# A minibinder against a lipocalin-type protein of Pomacea canaliculata

The surface under this binder was made of a short helix, the strands beside it and their connecting loops, with an exposed methionine among many charged side chains. It belonged to a lipocalin/cytosolic fatty-acid binding domain-containing protein from Pomacea canaliculata.

Target sequence: MEAYTGTWELVKEESTGVEEFIEAYADMPDMEKKRLRHSSSTLTYRRDGDQWFVDSVSGDRTDTMELCLGKEYSYEFGSSEAKATATIENGKIVGTHTSKDKVIKSVSYITGDRLIMEITANGVTMVTKYKRQS

Starting binder: SRVSRLRRKLYAIMEELMEEYTEGLDEEEDLDLELASYEKQMNWLSDLGRKVREYERRGLSEEEIEEELVEEFEEFARETLEEIRRRARRRQ

Modelled complex:
Amino acid sequence: MEAYTGTWELVKEESTGVEEFIEAYADMPDMEKKRLRHSSSTLTYRRDGDQWFVDSVSGDRTDTMELCLGKEYSYEFGSSEAKATATIENGKIVGTHTSKDKVIKSVSYITGDRLIMEITANGVTMVTKYKRQS
Amino acid sequence: SRVSRLRRKLYAIMEELMEEYTEGLDEEEDLDLELASYEKQMNWLSDLGRKVREYERRGLSEEEIEEELVEEFEEFARETLEEIRRRARRRQ
Repeated sequence: MEAYTGTWELVKEESTGVEEFIEAYADMPDMEKKRLRHSSSTLTYRRDGDQWFVDSVSGDRTDTMELCLGKEYSYEFGSSEAKATATIENGKIVGTHTSKDKVIKSVSYITGDRLIMEITANGVTMVTKYKRQS
Repeated sequence: SRVSRLRRKLYAIMEELMEEYTEGLDEEEDLDLELASYEKQMNWLSDLGRKVREYERRGLSEEEIEEELVEEFEEFARETLEEIRRRARRRQ
């Protein structure tokens, strides 16, 4: 987990599978599609005592998730509430997100100078990549 | 839950207002402004549970809370969208 510490910026041009993921998700709200396609974001990983947190910032919106042991985090997705949990498995961050009847799996890991996030819905995976903020 | 139902109602109001205020905007050049307004409104909505609880503590009924928060959200949303529309015009 120490390797994650710090702030990471989305490298939008390195994202893959976004349109395929949107199609596989089905019924994604229009503004959430636009956000996924076009918004910039940062992720900040930090430790406070024995707990790890990630802050996700996009525009004026900040969401904070605790990365420990199945603790549920809630956030807004279109008109609905989404819920997520995250665990750490073999140095990777594994997440499960639910909203309405959709289940999304995510896996984050570091490779070289990139933080990689693989996000899967209905067997279709999109990949987003982040670089350290200088 | 009643917070969830109110959130859906406010989201629908946001969708109507966004359609109205962005009608004349360029879908490609002004997308960043549209997204910025969406994020501000979603941030307001993310705090809805706390707003509801605050009014409940003051003794307002469910109907009164809904009326107040619809009015507050509409005002916030219109102000936010008007600012974004003004910024889009200045780019021209």

All structures here were computed, and every verdict on binding was a prediction from the modelled interface, with nothing measured. Each mutant was compared with the parent, the best design up to that point. Mutations always refer to the binder, which faced the target with the first two of its three helices.

## The face of helices 1 and 2

We began with R7→Y + Y38→N + M42→N, and computed binding fell sharply. In the parent, R7 formed a salt bridge with target E76, Y38 lay against target M31 and E32, and M42 touched target E76 and G78. The mutant, lacking that charge and much of that nonpolar surface, could not be placed reliably.

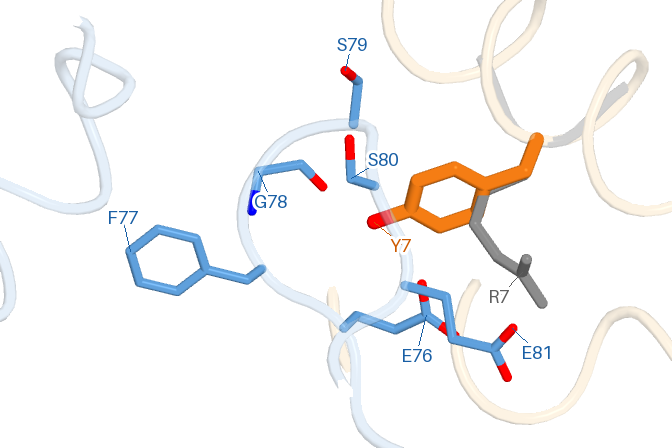
R7→Y laid onto the parent's pose near target E76 and G78, with the old side chain gray, the new one orange and target residues blue. Only one of the repeated predictions is pictured each time, with dashes for its possible hydrogen bonds; the text goes by what most predictions agree on, which may be fewer bonds.

R7→L + Y11→S + M42→Q was also far less likely to bind, by the model. Y11 had covered the target loop at G78 and S79, which a small serine probably could not do. With no trustworthy pose, however, the blame could not be divided.

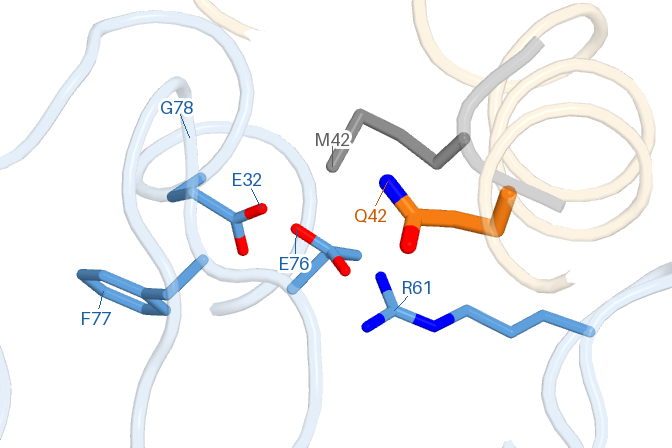
M42→Q laid onto the parent's pose near target R61, E76 and G78.

L31→I + I84→V came out ahead in the prediction and became the parent. Isoleucine rested against target K34 and H38 just as leucine had, position 84 in helix 3 stayed clear of the target, and binder K40 lost its salt bridge to target D60. The contacts did not explain the gain.

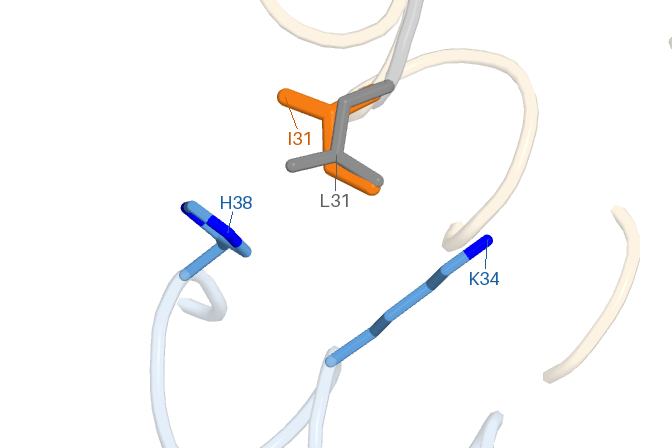
L31→I beside target K34 and H38.

With E34→I + S46→N + R90→E, computed binding went up, and all three were carried forward. I34 gave up a salt bridge to target K34 but offered target M31 a nonpolar neighbour. S46 had only grazed target E76, whereas N46 hydrogen-bonded to target D63 and the backbone of T62. Position 90 made no lasting contact. Binder S4 and R8 also engaged target E76, while binder E39 lost its salt bridges, so no single mutation could take the credit.

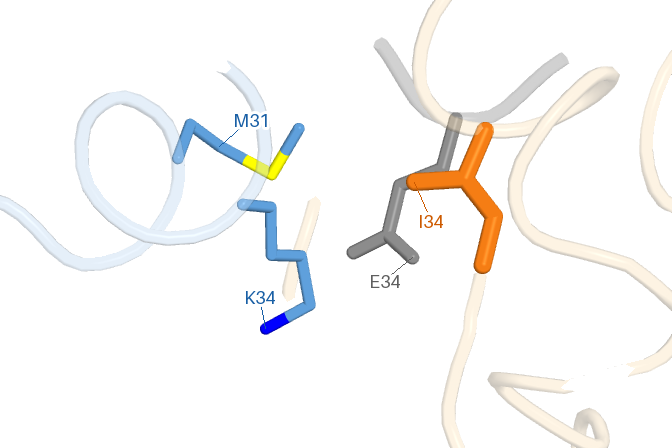
E34→I beside target M31 and K34.

## The aromatic residues and the middle of helix 2

Y11→W + Y38→F + E39→A was predicted to bind much worse. W11 still covered the target loop, but F38 lacked the hydroxyl and lost the hydrogen bond to target E32. A39 lost glutamate's hold on target S58 and R61, and the binder settled into a different position. Those polar contacts may have helped keep it aligned.

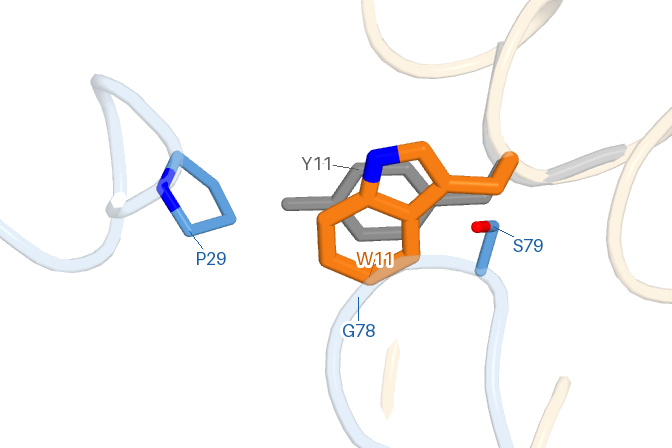
Y11→W near target P29, G78 and S79, with the old binder laid onto the new pose.

M18→Y + W44→F + T80→Q left computed binding about level, and the parent stayed. Tyrosine leaned on target M31 as methionine had, and the other two positions were away from the interface.

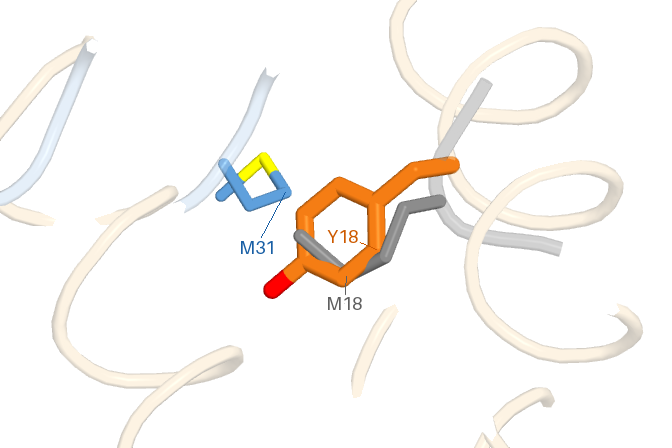
M18→Y beside target M31.

E39→D + N46→F came out far behind in the prediction. The shorter D39 traded target S58 for a salt bridge to target R35 and hydrogen bonds to the backbone of D60 and R61. F46 touched target E76, but its ring could not replace asparagine's hydrogen bonds. Binder S4, R7 and R8 lost their contacts with E76 as well.

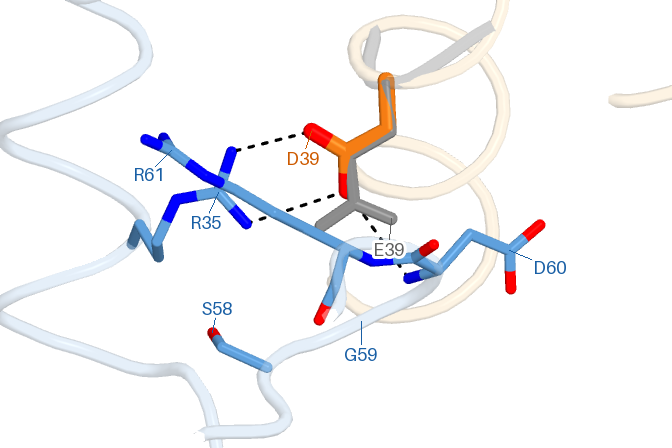
E39→D near target R35, D60 and R61, with the old binder laid onto the new pose.

For R7→L + Y38→N + N43→R, computed binding dropped steeply, and no reliable complex emerged. R7 had lain along target E76, Y38 had covered target M31 and E32, and N43 had hydrogen-bonded to the backbone of target D60. Losing the ring or crowding that loop with arginine were both plausible causes.

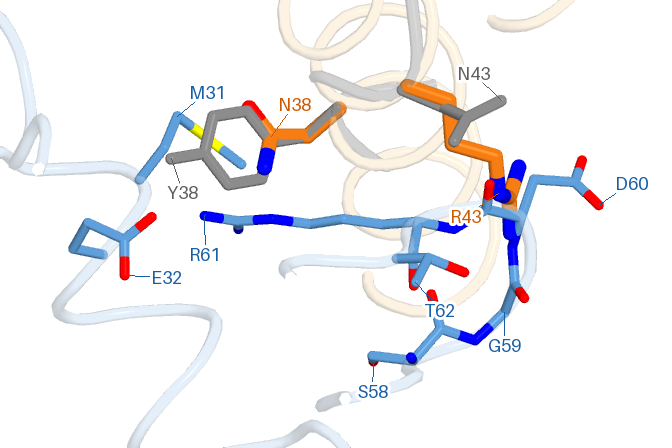
Y38→N + N43→R laid onto the parent's pose near target M31, E32, D60 and R61.

## Along the target's helix

E27→R + I31→F was expected to hurt binding. E27 had touched target K34, but arginine, sharing the lysine's charge, made no lasting contact. F31 kept target K34 and H38, while binder L35 lost H38, perhaps displaced by the larger ring.

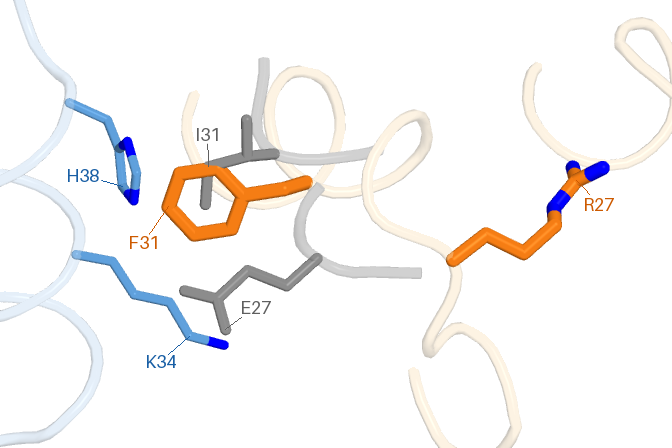
E27→R + I31→F near target K34 and H38.

E27→T + I31→W + L35→E was much less likely to bind, by the model. T27 reached target H38, and W31 spread along the target helix and hydrogen-bonded to S39. But E35 exchanged leucine's packing against target K34, R35 and H38 for hydrogen bonds to S39 and S58, and binder I34 came away from target M31. The new contacts apparently did not make up for the nonpolar fit that was lost.

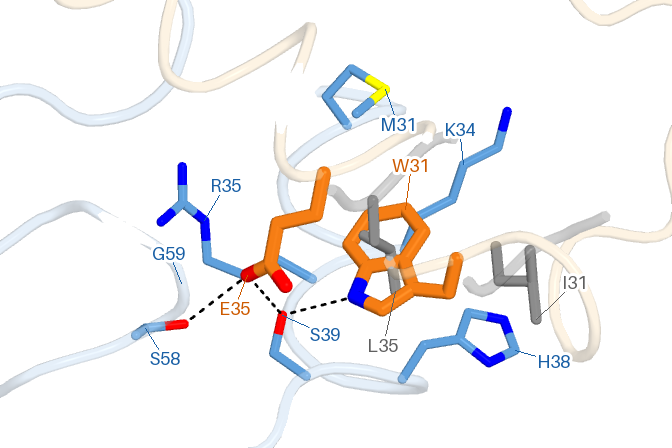
I31→W + L35→E among target M31, K34, R35, H38, S39 and S58.

L35→N + Y38→W + E39→Y sent computed binding far down. It made the leucine polar and put bulkier rings where the parent had hydrogen-bonded to target E32 and S58. The model found no dependable arrangement from which to judge them separately.

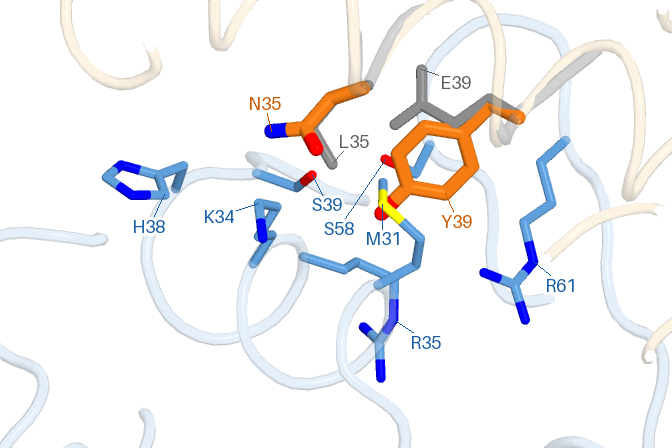
L35→N + E39→Y laid onto the parent's pose near target R35, H38, S58 and R61.

R8→K + Y38→T fell far behind in the prediction, again without a credible pose. Lysine kept the charge with which R8 had paired with target E76 and E81, whereas threonine removed the ring over target M31 and E32. That made Y38 the likelier cause, though arginine's shape could also have mattered.

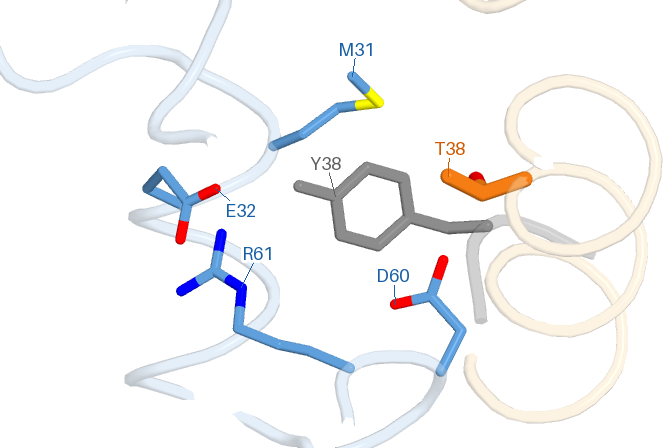
Y38→T near target M31 and E32.

## The target's strands and the rim of the site

S4→K + N46→V was predicted to bind far worse. K4 exchanged a hydrogen bond to target E76 for a salt bridge to E81, and binder R8 lost its own bridge to E76. V46, with no polar side-chain group, left target T62 and D63 altogether.

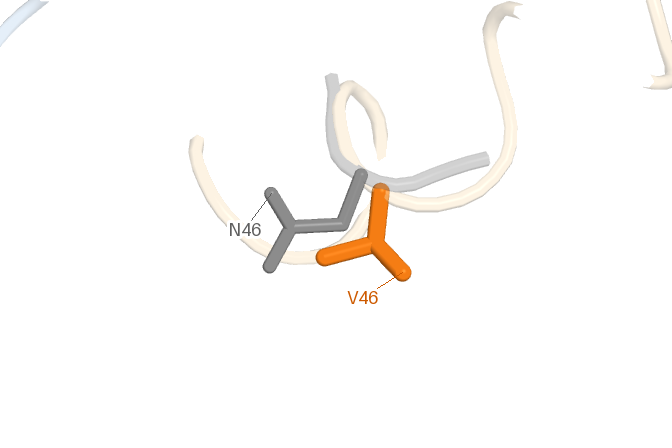
N46→V with the old binder laid onto the new pose and no target residue close enough to be drawn.

M18→Y + V52→A + E68→R was more likely to bind, by the model, and became the parent. Y18 again took over the contact with target M31, and binder R8 added packing against target E76. Positions 52 and 68 lay outside the interface. Since M18→Y had earlier been part of a neutral mutant, the source of the gain remained unclear.

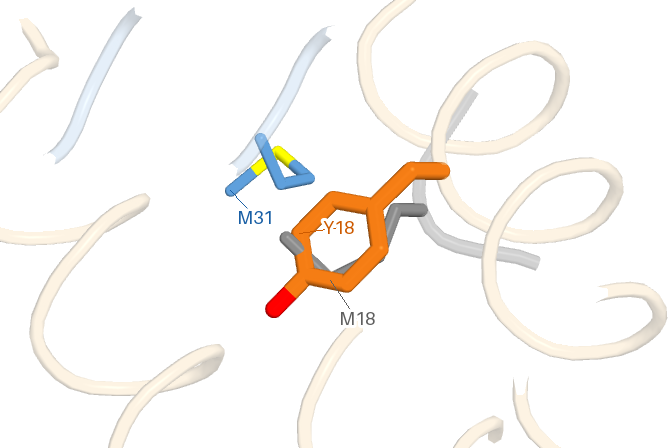
M18→Y next to target M31.

With E15→M + N43→S, computed binding went down. E15 had only skimmed the target, while M15 reached target M31. S43 hydrogen-bonded to the backbone of target D60, where asparagine had packed. Binder E39 gained salt bridges, but R8 lost its packing against target E76 and E27 its packing against target K34, which may have outweighed them.

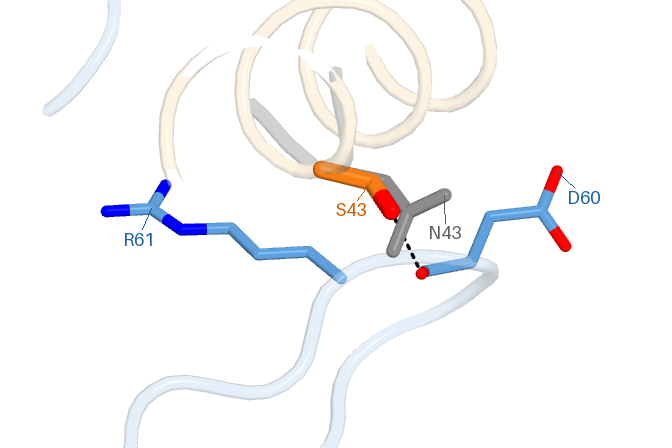
N43→S beside target D60 and R61.

E39→N + N46→A came out behind in the prediction. N39 preserved much of glutamate's role, touching target R61 and hydrogen-bonding to the backbone of S58. A46 lost target T62 and D63 entirely, making it the more likely source of the decline.

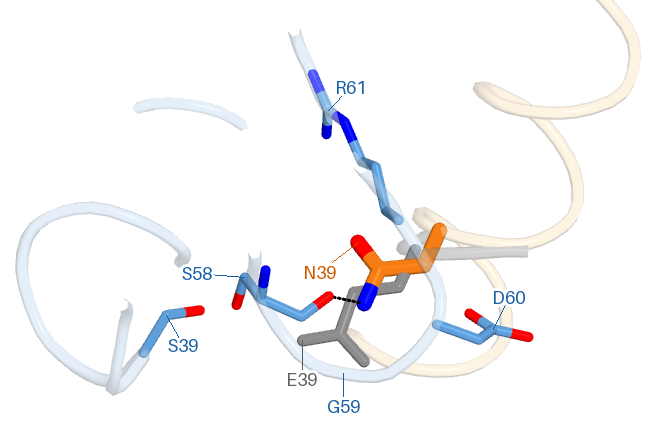
E39→N near target S58 and R61.

Y11→R + E39→D + N43→D was expected to hurt badly, and the binder could not be placed with any certainty. It removed the ring covering target P29, G78 and S79 and shortened the side chain that had reached target S58. It also put an acid where N43 had touched target D60, inviting repulsion.

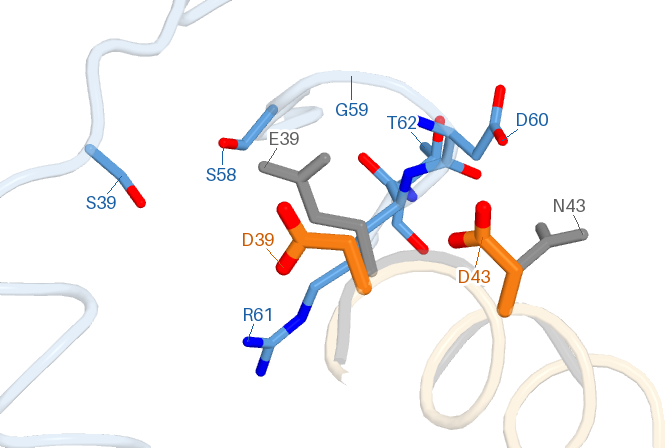
E39→D + N43→D laid onto the parent's pose near target S58, D60 and R61.

A12→K + E39→V + M42→Y lowered computed binding greatly. K12 found no partner, V39 touched target R61 and D63 but lost the hydrogen bond to S58, and Y42 lay against target E76 where methionine had met R61. The binder moved, and its S4 and R8 let go of E76.

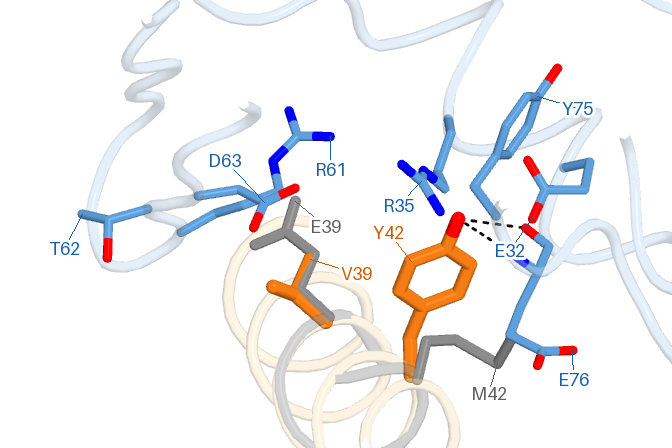
E39→V + M42→Y near target R61, D63 and E76, with the old binder laid onto the new pose.

E27→D + N46→Q was predicted to bind much worse, although both mutations kept the side-chain chemistry. The shorter D27 lost the salt bridge to target K34, and the longer Q46 only brushed target T62 and D63. Binder S4 and R8 again lost target E76. Side-chain length seemed to matter at one or both positions.

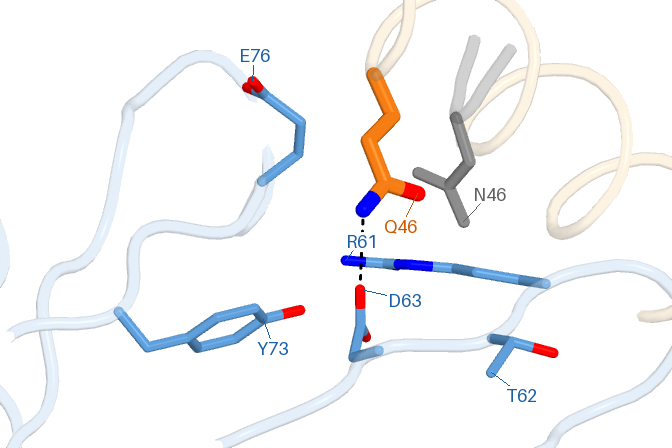
N46→Q near target T62, D63 and E76.

## The interface as a whole

The best design carried M18→Y + L31→I + E34→I + S46→N + V52→A + E68→R + I84→V + R90→E. It was predicted to bind far better than the start, with a confidently modelled interface.

Final binder: SRVSRLRRKLYAIMEELYEEYTEGLDEEEDIDLILASYEKQMNWLNDLGRKAREYERRGLSEEEIEERLVEEFEEFARETLEEVRRRARERQ

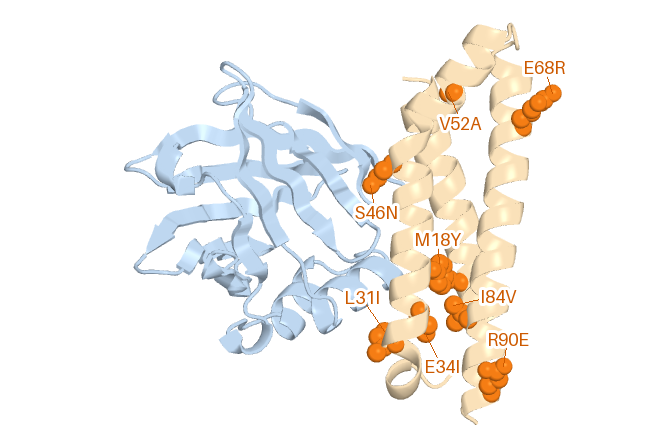
The final complex, with the target pale blue, the binder pale orange and side chains that differ from the start as orange spheres.

Because mutations always came in groups, what this target wanted had to be inferred from patterns. Along its helix, the predictions favored compact nonpolar residues at binder positions 31, 34 and 35, against target M31, K34, R35 and H38, with E27 long enough to pair with K34. They favored tyrosine at binder 38, with a ring for target M31 and a hydroxyl for E32. Binder 18 accepted methionine or tyrosine.

On the strands and loops, they favored binder E39 at target S58 and R61, M42 and N43 beside R61 and D60, and N46 hydrogen-bonding to T62 and D63. Every mutant that replaced N46, whether with something smaller, longer or nonpolar, fell behind. In helix 1, they favored Y11 over the target's G78 loop, with S4, R7 and R8 gathered around target E76.

The changes to avoid, by the model, were large rings at binder 31, polar residues at 35, and replacements of Y11, Y38, E39 or N46. A new salt bridge was a poor guide, since several mutants gained one and were still predicted to bind worse.